# Fitting an antibody to an anti-sigma factor antagonist

How do you cover a greasy patch that is bordered by positive charge? That is the problem posed by this site on a bacterial anti-sigma factor antagonist, where leucines and phenylalanines lie among lysines, serines and an arginine on a mostly helical surface. All structures and binding outcomes here come from computation, and none has been measured.

The target: MKFDTKKEKGFTVVSITGKMDALTTPEAESKLTGLIEAGERDLVVDLEGLDYISSAGLRGILATAKRLKAERGDIVFANLQGHVTEVFKISGFHSLFKIFDSVDAAVNELRRTE

The starting antibody Fv: VH: EVQLVESGGGLVQPGGSLRLSCAASGFSDDFYLIHWVRQSPGKGLEWVARILVELGITRYADSVKGRFTISADTSKNTAYLQMNSLRAEDTAIYYCSRSNFLRPNIFEYWGQGTLVTVSS VL: DIQMTQSPILLSASVGDRVTITCRASQDIGSLLAWYQQRTNGSPRLLIYSANKLHSGVPSRFSGSRSGTDFTLTISSLQPEDIADYYCQQYFQSPHTFGAGTKVEIK

The two are predicted to dock like this:
């Protein structure tokens, strides 16, 4: 699993590549928590490189969303692919979270709500 | 053992209000949904509302939007349905149901139900 | 709304019989269908999800199948404790609608 961050128009964009499962999700959660503790409140998660997510991965996303809600922040997703798209659909995550076709679309939406 | 117990049903006049409770015990999951599903002779089984408890994300059937509010108190393991502006067609047995966050719209666990009667 | 049409409304059978209940969706729902049992004065109980997956603790005499928009619940050998109403439910889209039910009784 690779975890990269960058700034886009003042927002933090997180790219997660590989798999989010019981073995890798703890590292992803730790890094997301670190961003929130450093003051990030609105996260764009780019999942273009994510090719697998398990129940542990989905739980990690919910835990991150709960932490962000406690800080009045938000989490949005972009670039869902293949199997991950289907898992989000079946788990109802598409009705729980805002999901965009691109990072640019996600960032533009967050700027409008500033 | 896992259990869901509804309470708060009763007889109420049209336009009145009632608050239902759903107390949960024996569950260990951190993330779960609570639903209210009602059953009446005229409409059978009908989904009413749901809440993803730890995030507070709610959804409602069109027939109850603006009149009913679902909420939860995680410290008490209890969900609530506040029913305002009640109508005769709201008369039903109300069940609470709990679902796994991975299959959020499958009613895996059910309480015993509580009867709500709306009549003058 | 997606309409779920169950048949038959009433089914009378003998202990040991193979029983089949049908549910038809008004549009394609994939395999996102569940079956519930409700005994007299009881609450619904999940039997089958994803059209053909047996829920934990449900006897293996229960099975489900799908053909297009037609879904079938089968009880391979009817037992006295299987006297109940049976409901299908789609969870493809909101509102998550139920069929009107099938009453199963022993003749």
């Amino acid at each position: 699993m690779k975890f990269d961050t960058k700034k886009e128009k003042g927002f933090t964009v997180v790219s997660i590549t590989g798999k989010m499962d019981a073995l890798t999700t703890p590292e992803a959660e730790s890094k997301l928590t670190g961003l929130i503790e450093a003051g990030e409140r609105d996260l764009v998660v780019d999942l273009e490189g994510l090719d697998y997510i398990s129940s542990a991965g989905l739980r990690g996303i919910l835990a991150t969303a709960k932490r962000l809600k406690a800080e009045r922040g938000d989490i949005v997703f972009a670039n869902l692919q293949g199997h991950v798209t289907e898992v989000f659909k079946i788990s109802g995550f598409h009705s729980l979270f805002k999901i965009f076709d691109s990072v640019d679309a996600a960032v533009n939406e967050l700027r409008r709500t500033e | 053992e896992v259990q869901l117990v509804e309470s708060g049903g009763g007889l109420v006049q049209p336009g009145g209000s009632l608050r239902l409770s759903c107390a949960a015990s024996g569950f260990s999951d951190d993330f779960y949904l609570i639903h209210w599903v009602r059953q009446s002779p005229g409409k059978g089984l009908e989904w009413v509302a749901r809440i993803l408890v730890e995030l507070g994300i709610t959804r409602y059937a069109d027939s109850v939007k603006g009149r009913f509010t679902i909420s939860a108190d995680t410290s008490k393991n209890t969900a609530y349905l506040q029913m305002n502006s009640l109508r005769a067609e709201d008369t039903a047995i109300y069940y609470c149901s709990r679902s796994n966050f991975l299959r959020p719209n499958i009613f895996e666990y059910w309480g015993q139900g509580t009867l709500v009667t709306v009549s003058s | 709304d997606i309409q779920m049409t169950q048949s038959p409304i009433l089914l009378s059978a003998s202990v040991g019989d193979r029983v089949t209940i049908t549910c038809r969706a008004s549009q394609d729902i994939g395999s996102l269908l569940a079956w519930y049992q409700q005994r007299t004065n009881g609450s619904p109980r999940l039997l089958i999800y994803s059209a053909n997956k047996l829920h934990s603790g449900v006897p293996s005499r229960f099975s489900g199948s799908r053909s297009g928009t037609d879904f079938t619940l089968t009880i391979s050998s009817l037992q006295p404790e299987d006297i109940a109403d049976y409901y299908c439910q789609q969870y493809f889209q909101s509102p998550h609608t139920f069929g009107a039910g099938t009453k199963v009784e022993i003749k």

Numbering runs sequentially along each chain. Binder residues are marked heavy or light, and unmarked residues belong to the target. Each round is compared with the baseline, the best design so far.

## The L62 helix and the light-chain edge

Problem 1. Heavy L52 in CDR-H2 touches target L96, and heavy L102 in CDR-H3 touches S55 and L58. True or false: heavy L52F with heavy L102Y strengthens predicted binding.

Solution. False; it is essentially unchanged, and the baseline stays. The phenylalanine adds L62 while the tyrosine gives up L58, so a gain may offset a loss.

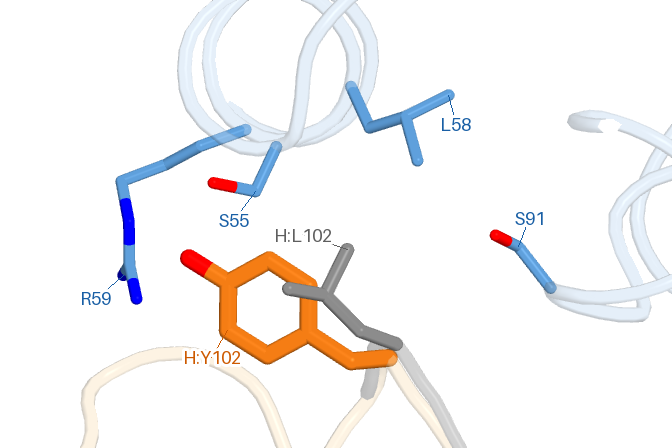
Heavy L102Y, old side chain gray and new orange, with target S55, L58, R59 and S91 in blue. Dashes in these pictures mark polar contacts in a single prediction; the text goes by what most predictions agree on, which may be fewer bonds.

Problem 2. Light F92 in CDR-L3 has no lasting contact with the target. Is light F92L good or bad for binding?

Solution. Good, by prediction, and it joins the baseline. The leucine makes no lasting contact either, so the contacts leave this gain unexplained.

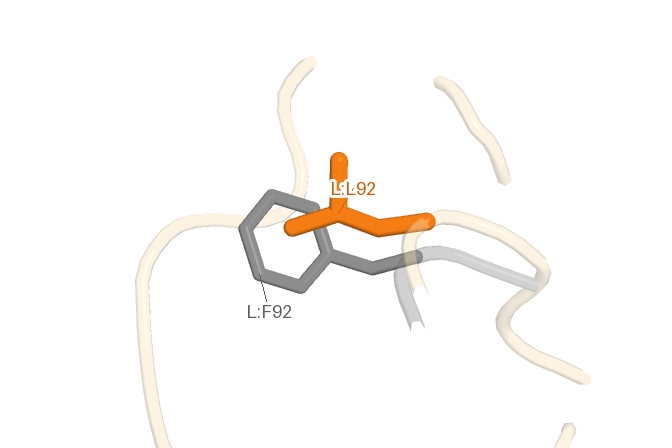
Light F92L, with no target residue close enough to draw.

Problem 3. Heavy F31 in CDR-H1 lies across R59, L62, A63 and K66. Suppose you might order heavy F31I. Does it bind better or worse than the baseline?

Solution. Far worse in the model, and it is dropped. No reliable binding arrangement emerges. A short, branched side chain probably cannot cover the helix as a broad ring does.

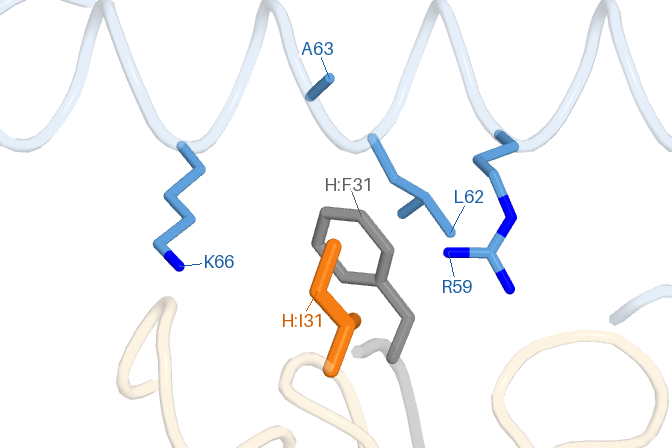
Heavy F31I beside target R59, L62, A63 and K66.

Problem 4. Heavy E54 in CDR-H2 forms a salt bridge with K66, and heavy F101 in CDR-H3 meets L58, R59 and L62. True or false: heavy E54D with heavy F101A strengthens binding.

Solution. True, predicted binding improves, and both are kept. The aspartate retains the bridge, while the alanine touches only L62. Heavy L102 gains F93, heavy P104 gains G92, heavy I57 loses L96, and heavy R50 shifts its hydrogen bond to the S95 backbone. Less bulk may let CDR-H3 settle, but neither mutation can be credited alone.

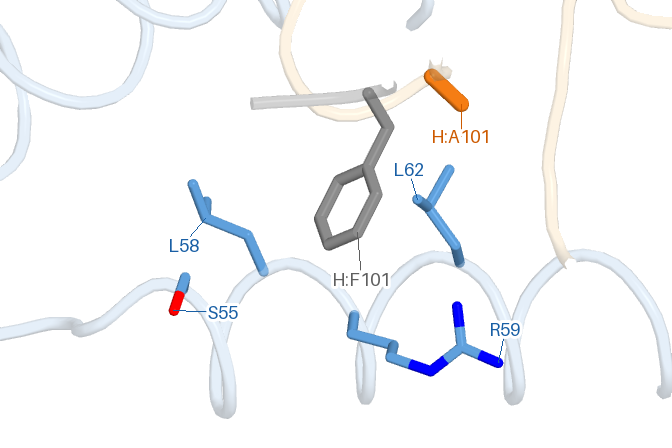
Heavy F101A beside target S55, L58, R59 and L62.

Problem 5. Heavy F31 spans the helix from R59 to K66, and its neighbour heavy L33 grazes L96. Good or bad for binding: heavy F31H with heavy L33I?

Solution. Bad, the model says, so neither is kept. The histidine holds only L62 and K66, and the isoleucine still grazes L96. Heavy L102 gains R59, but heavy N105 loses its hydrogen bond to S95. The smaller, more polar ring may be part of the cost.

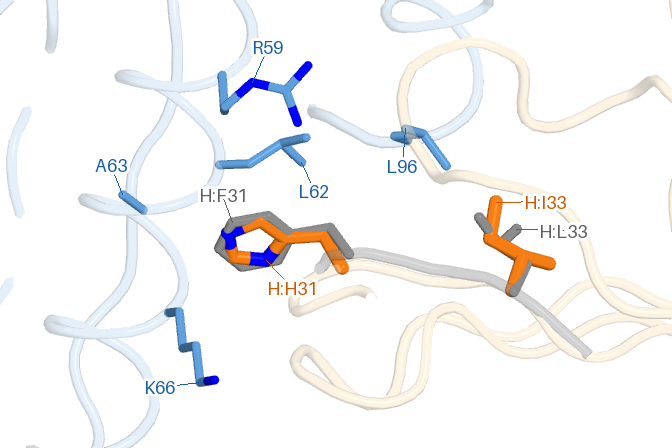
Heavy F31H and heavy L33I with target R59, L62, A63, K66 and L96.

## Around target S95, I90 and L58

Problem 6. Heavy R50 in CDR-H2 hydrogen-bonds to the S95 backbone, and heavy R103 in CDR-H3 brushes S91. Would a variant with heavy R50K and heavy R103L bind better or worse?

Solution. Neither; predicted binding is about the same, and the baseline stands. The lysine bonds to S95, and the leucine finds no steady partner. Heavy I57 gains L96 and F97, perhaps balancing contacts lost by heavy F31 and heavy A101.

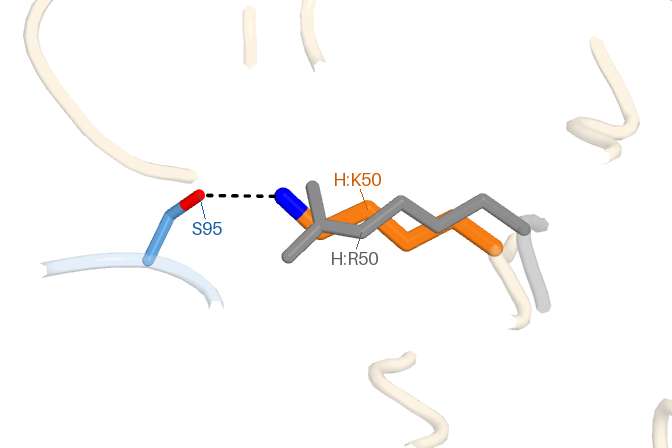
Heavy R50K beside target S95.

Problem 7. Heavy L33 grazes L96, and light L32 in CDR-L1 rests on I90. True or false: heavy L33I with light L32F strengthens binding.

Solution. False; computed binding weakens, and both are dropped. Each position keeps its partner, but heavy A101 loses L62 and heavy N105 loses S95. That hydrogen bond also disappears in round 5, making the shared heavy L33I a suspect, though an unproven one.

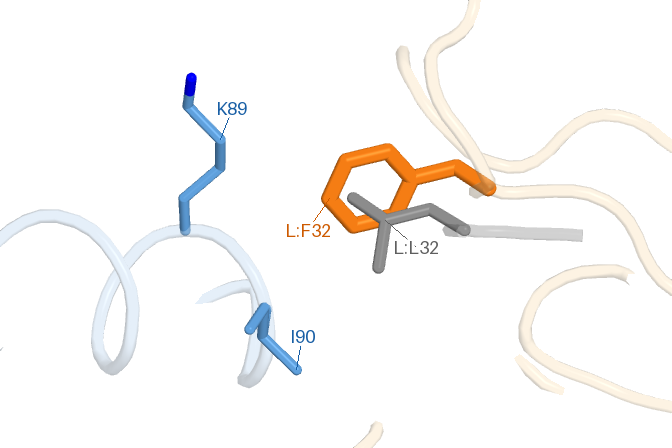
Light L32F beside target K89 and I90.

Problem 8. Heavy D30 in CDR-H1 forms a salt bridge with R59, and heavy L102 sits against L58 and F93. Good or bad: heavy D30G with heavy L102S?

Solution. Very bad for predicted binding, and the baseline stays. The model cannot place the antibody with confidence. Removing a charge pair, a nonpolar anchor or both could explain this.

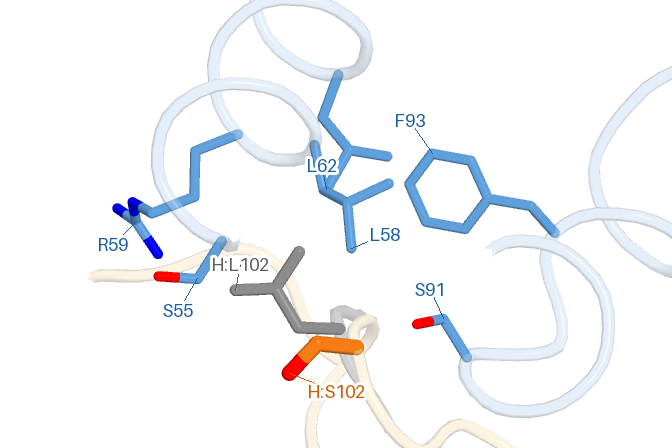
Heavy L102S with target S55, L58, R59, L62, S91 and F93.

Problem 9. Heavy D54 pairs with K66, while heavy L102 covers L58 and F93. If you order heavy D54N with heavy L102R, should you expect better or worse binding?

Solution. Expect far worse; neither is kept. Again no dependable complex appears. Asparagine cannot form the salt bridge, and arginine brings positive charge to a nonpolar patch near R59. Either could be responsible.

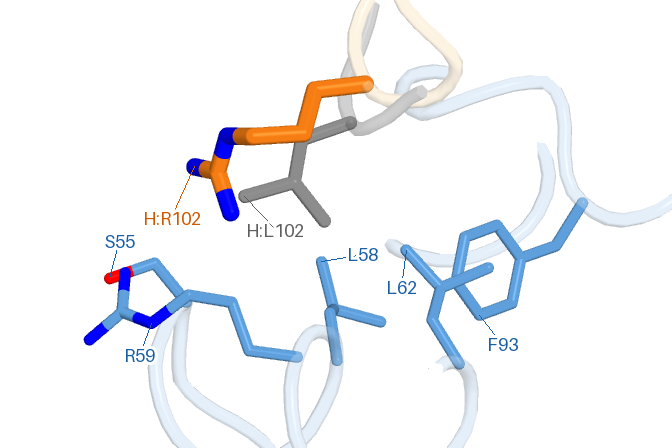
Heavy L102R with target S55, L58, R59, L62 and F93.

## The lysine rim and target F97

Problem 10. Heavy L55 in CDR-H2 touches A65 and K66, and its backbone hydrogen-bonds to K69. True or false: heavy L55I strengthens binding.

Solution. True, modelled binding improves, giving a new baseline. The isoleucine loses the hydrogen bond but adds L62. Heavy L33 now rests on L96, heavy I57 on F97 and heavy L102 on R59. Moving the side chain's branch appears to tighten the surrounding fit.

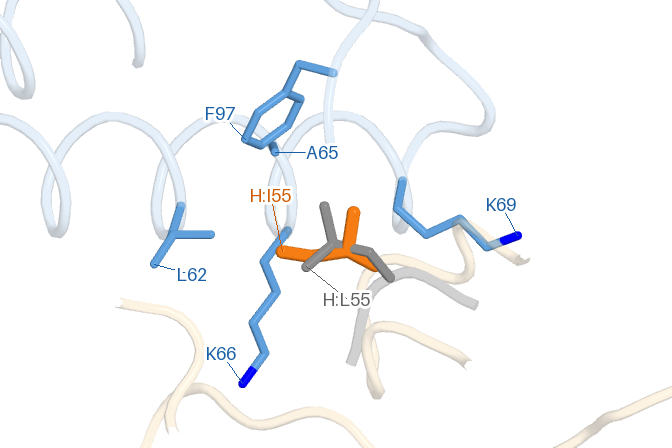
Heavy L55I with target L62, A65, K66, K69 and F97.

Problem 11. Heavy G56 in CDR-H2 just reaches K69, and light L32 touches I90. Good or bad: heavy G56D with light L32I?

Solution. Good in the prediction, and both carry forward. The aspartate lies against K69, and the isoleucine meets K89 as well as I90. Heavy L102 gains S55, and heavy P104 gains F93. Charge attraction may help, although no new salt bridge appears and the two effects cannot be separated.

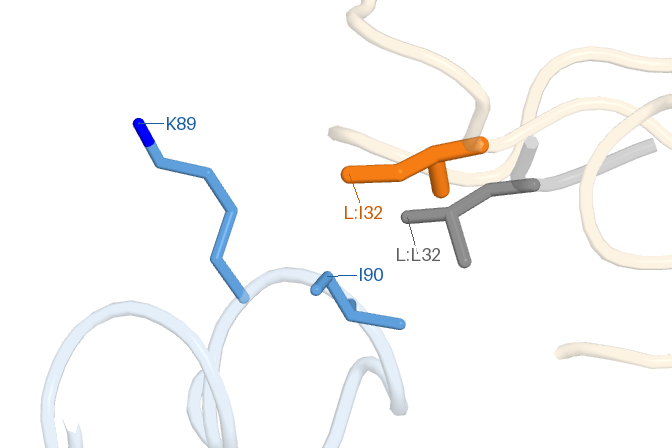
Light L32I beside target K89 and I90.

Problem 12. Heavy I57 in CDR-H2 leans on F97. You are weighing an order for heavy I57E. Does it bind better or worse?

Solution. Worse; predicted binding drops sharply, and the isoleucine stays. The glutamate only skims L96. Heavy I55 trades L62 and K66 for F97, and heavy D56 loses K69. A carboxylate is costly to strip of water, and here it probably unsettles the loop.

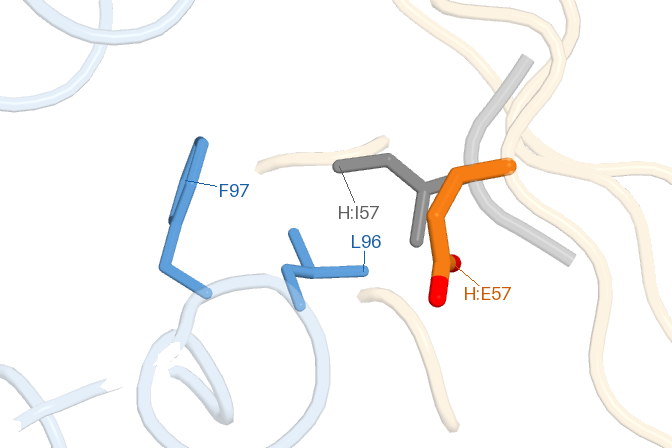
Heavy I57E beside target L96 and F97.

## CDR-H3 and the other heavy-chain loops

Problem 13. Heavy N105 in CDR-H3 hydrogen-bonds to S95. True or false: heavy N105Q strengthens binding.

Solution. False; modelled binding weakens, so the asparagine remains. The bond survives, but heavy L52 loses L96, and heavy L102 and heavy P104 change some partners. The longer amide may keep its bond at its neighbours' expense.

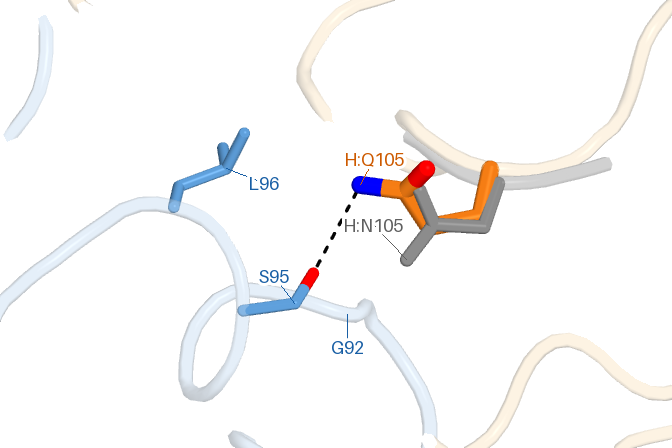
Heavy N105Q beside target G92, S95 and L96.

Problem 14. Heavy V53 in CDR-H2 has no regular target partner, while heavy N105 bonds to S95. Good or bad: heavy V53P with heavy N105Q?

Solution. Very bad, as computed, and both are discarded. The proline makes no steady contact, and the glutamine merely brushes I90, S91, G92 and S95. Heavy R50 loses its bond to the S95 backbone, and heavy I57 slips from F97 to L96. Since heavy N105Q alone costs less, proline likely adds harm by constraining the backbone.

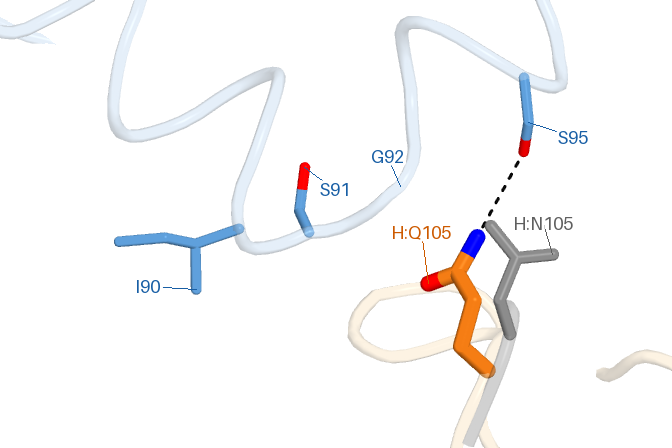
Heavy N105Q with target I90, S91, G92 and S95.

Problem 15. Heavy R103 brushes S91, and heavy P104 covers G92, F93 and L96. Would ordering heavy R103M with heavy P104V buy better or worse binding?

Solution. Neither; the prediction is about level, and the baseline holds. The methionine meets I90, while the valine touches S91, G92 and L96 and bonds to S91 backbone to backbone. Heavy L33 loses L96 and heavy A101 loses L62, possibly cancelling those gains.

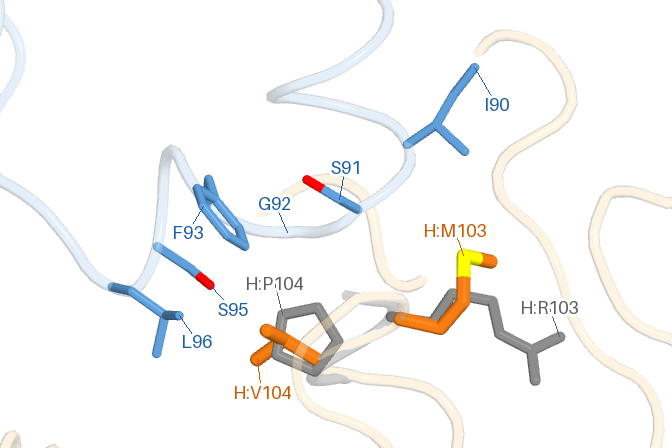
Heavy P104V and heavy R103M with target I90, S91, G92, F93, S95 and L96.

Problem 16. Heavy F31 now touches L62, A63 and K66. True or false: heavy F31Y strengthens binding.

Solution. False; predicted binding is essentially unchanged, and the phenylalanine stays. Tyrosine makes the same contacts. Taken with the isoleucine and histidine variants, this suggests that the six-membered aromatic ring is what counts.

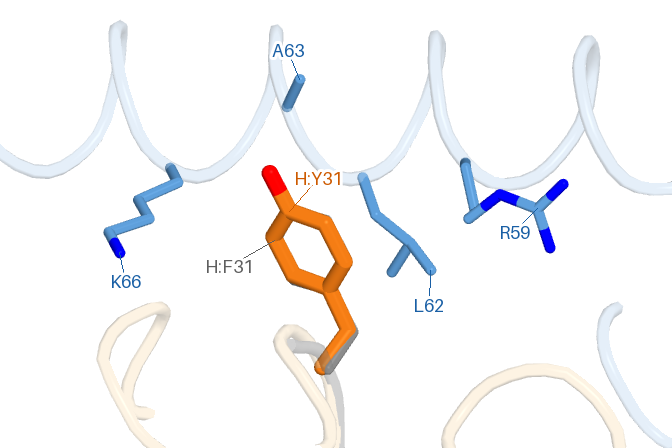
Heavy F31Y beside target R59, L62, A63 and K66.

Problem 17. Heavy R103 only grazes S91. Good or bad: heavy R103M by itself?

Solution. Neither good nor bad in the model, and it is not adopted. The methionine settles against S91, a contact that seems to add little.

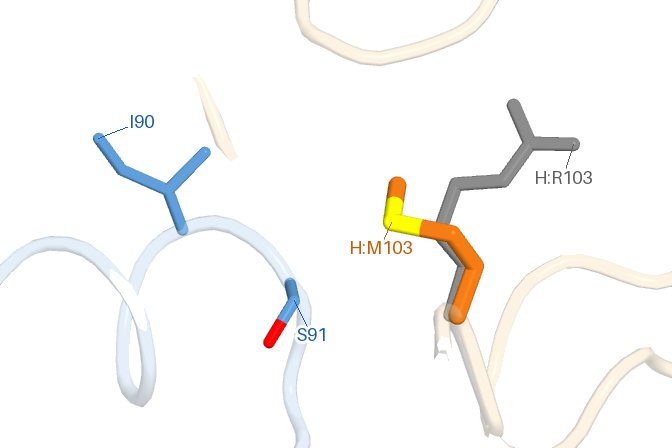
Heavy R103M beside target I90 and S91.

## The whole interface

The best design comes from round 11 and is predicted to bind far better than the start. It carries heavy E54D, L55I, G56D and F101A, together with light L32I and F92L.

Its sequence: VH: EVQLVESGGGLVQPGGSLRLSCAASGFSDDFYLIHWVRQSPGKGLEWVARILVDIDITRYADSVKGRFTISADTSKNTAYLQMNSLRAEDTAIYYCSRSNALRPNIFEYWGQGTLVTVSS VL: DIQMTQSPILLSASVGDRVTITCRASQDIGSILAWYQQRTNGSPRLLIYSANKLHSGVPSRFSGSRSGTDFTLTISSLQPEDIADYYCQQYLQSPHTFGAGTKVEIK

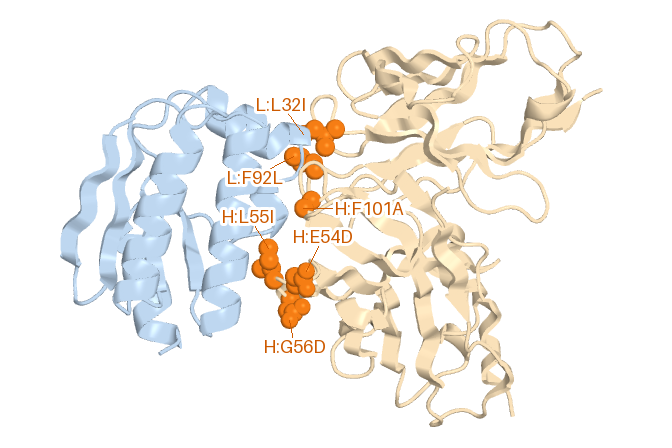
The final complex, target pale blue and binder pale orange, with side chains that differ from the start as orange spheres.

So what does this target want? The predictions favor a nonpolar core: phenylalanine or tyrosine at heavy 31 and isoleucine at heavy 55 over L62, isoleucine at heavy 57 on F97, and a sizeable hydrophobic residue at heavy 102 near L58. Alanine suffices at heavy 101, while heavy L33, heavy L52 and heavy P104 surround L96.

At the rim, they favor acids at heavy 54 and 56 facing K66 and K69, and hydrogen bonds to S95 from heavy R50 and heavy N105. Aliphatic residues suit light 32 and 92, both of which touch K89 in the final model.

They disfavor losing the ring at heavy 31, placing an acid at heavy 57 and lengthening the amide at heavy 105. With less certainty, because these mutations come in pairs, they also warn against isoleucine at heavy 33, proline at heavy 53, serine or arginine at heavy 102, and removing the acids at heavy 30 and 54.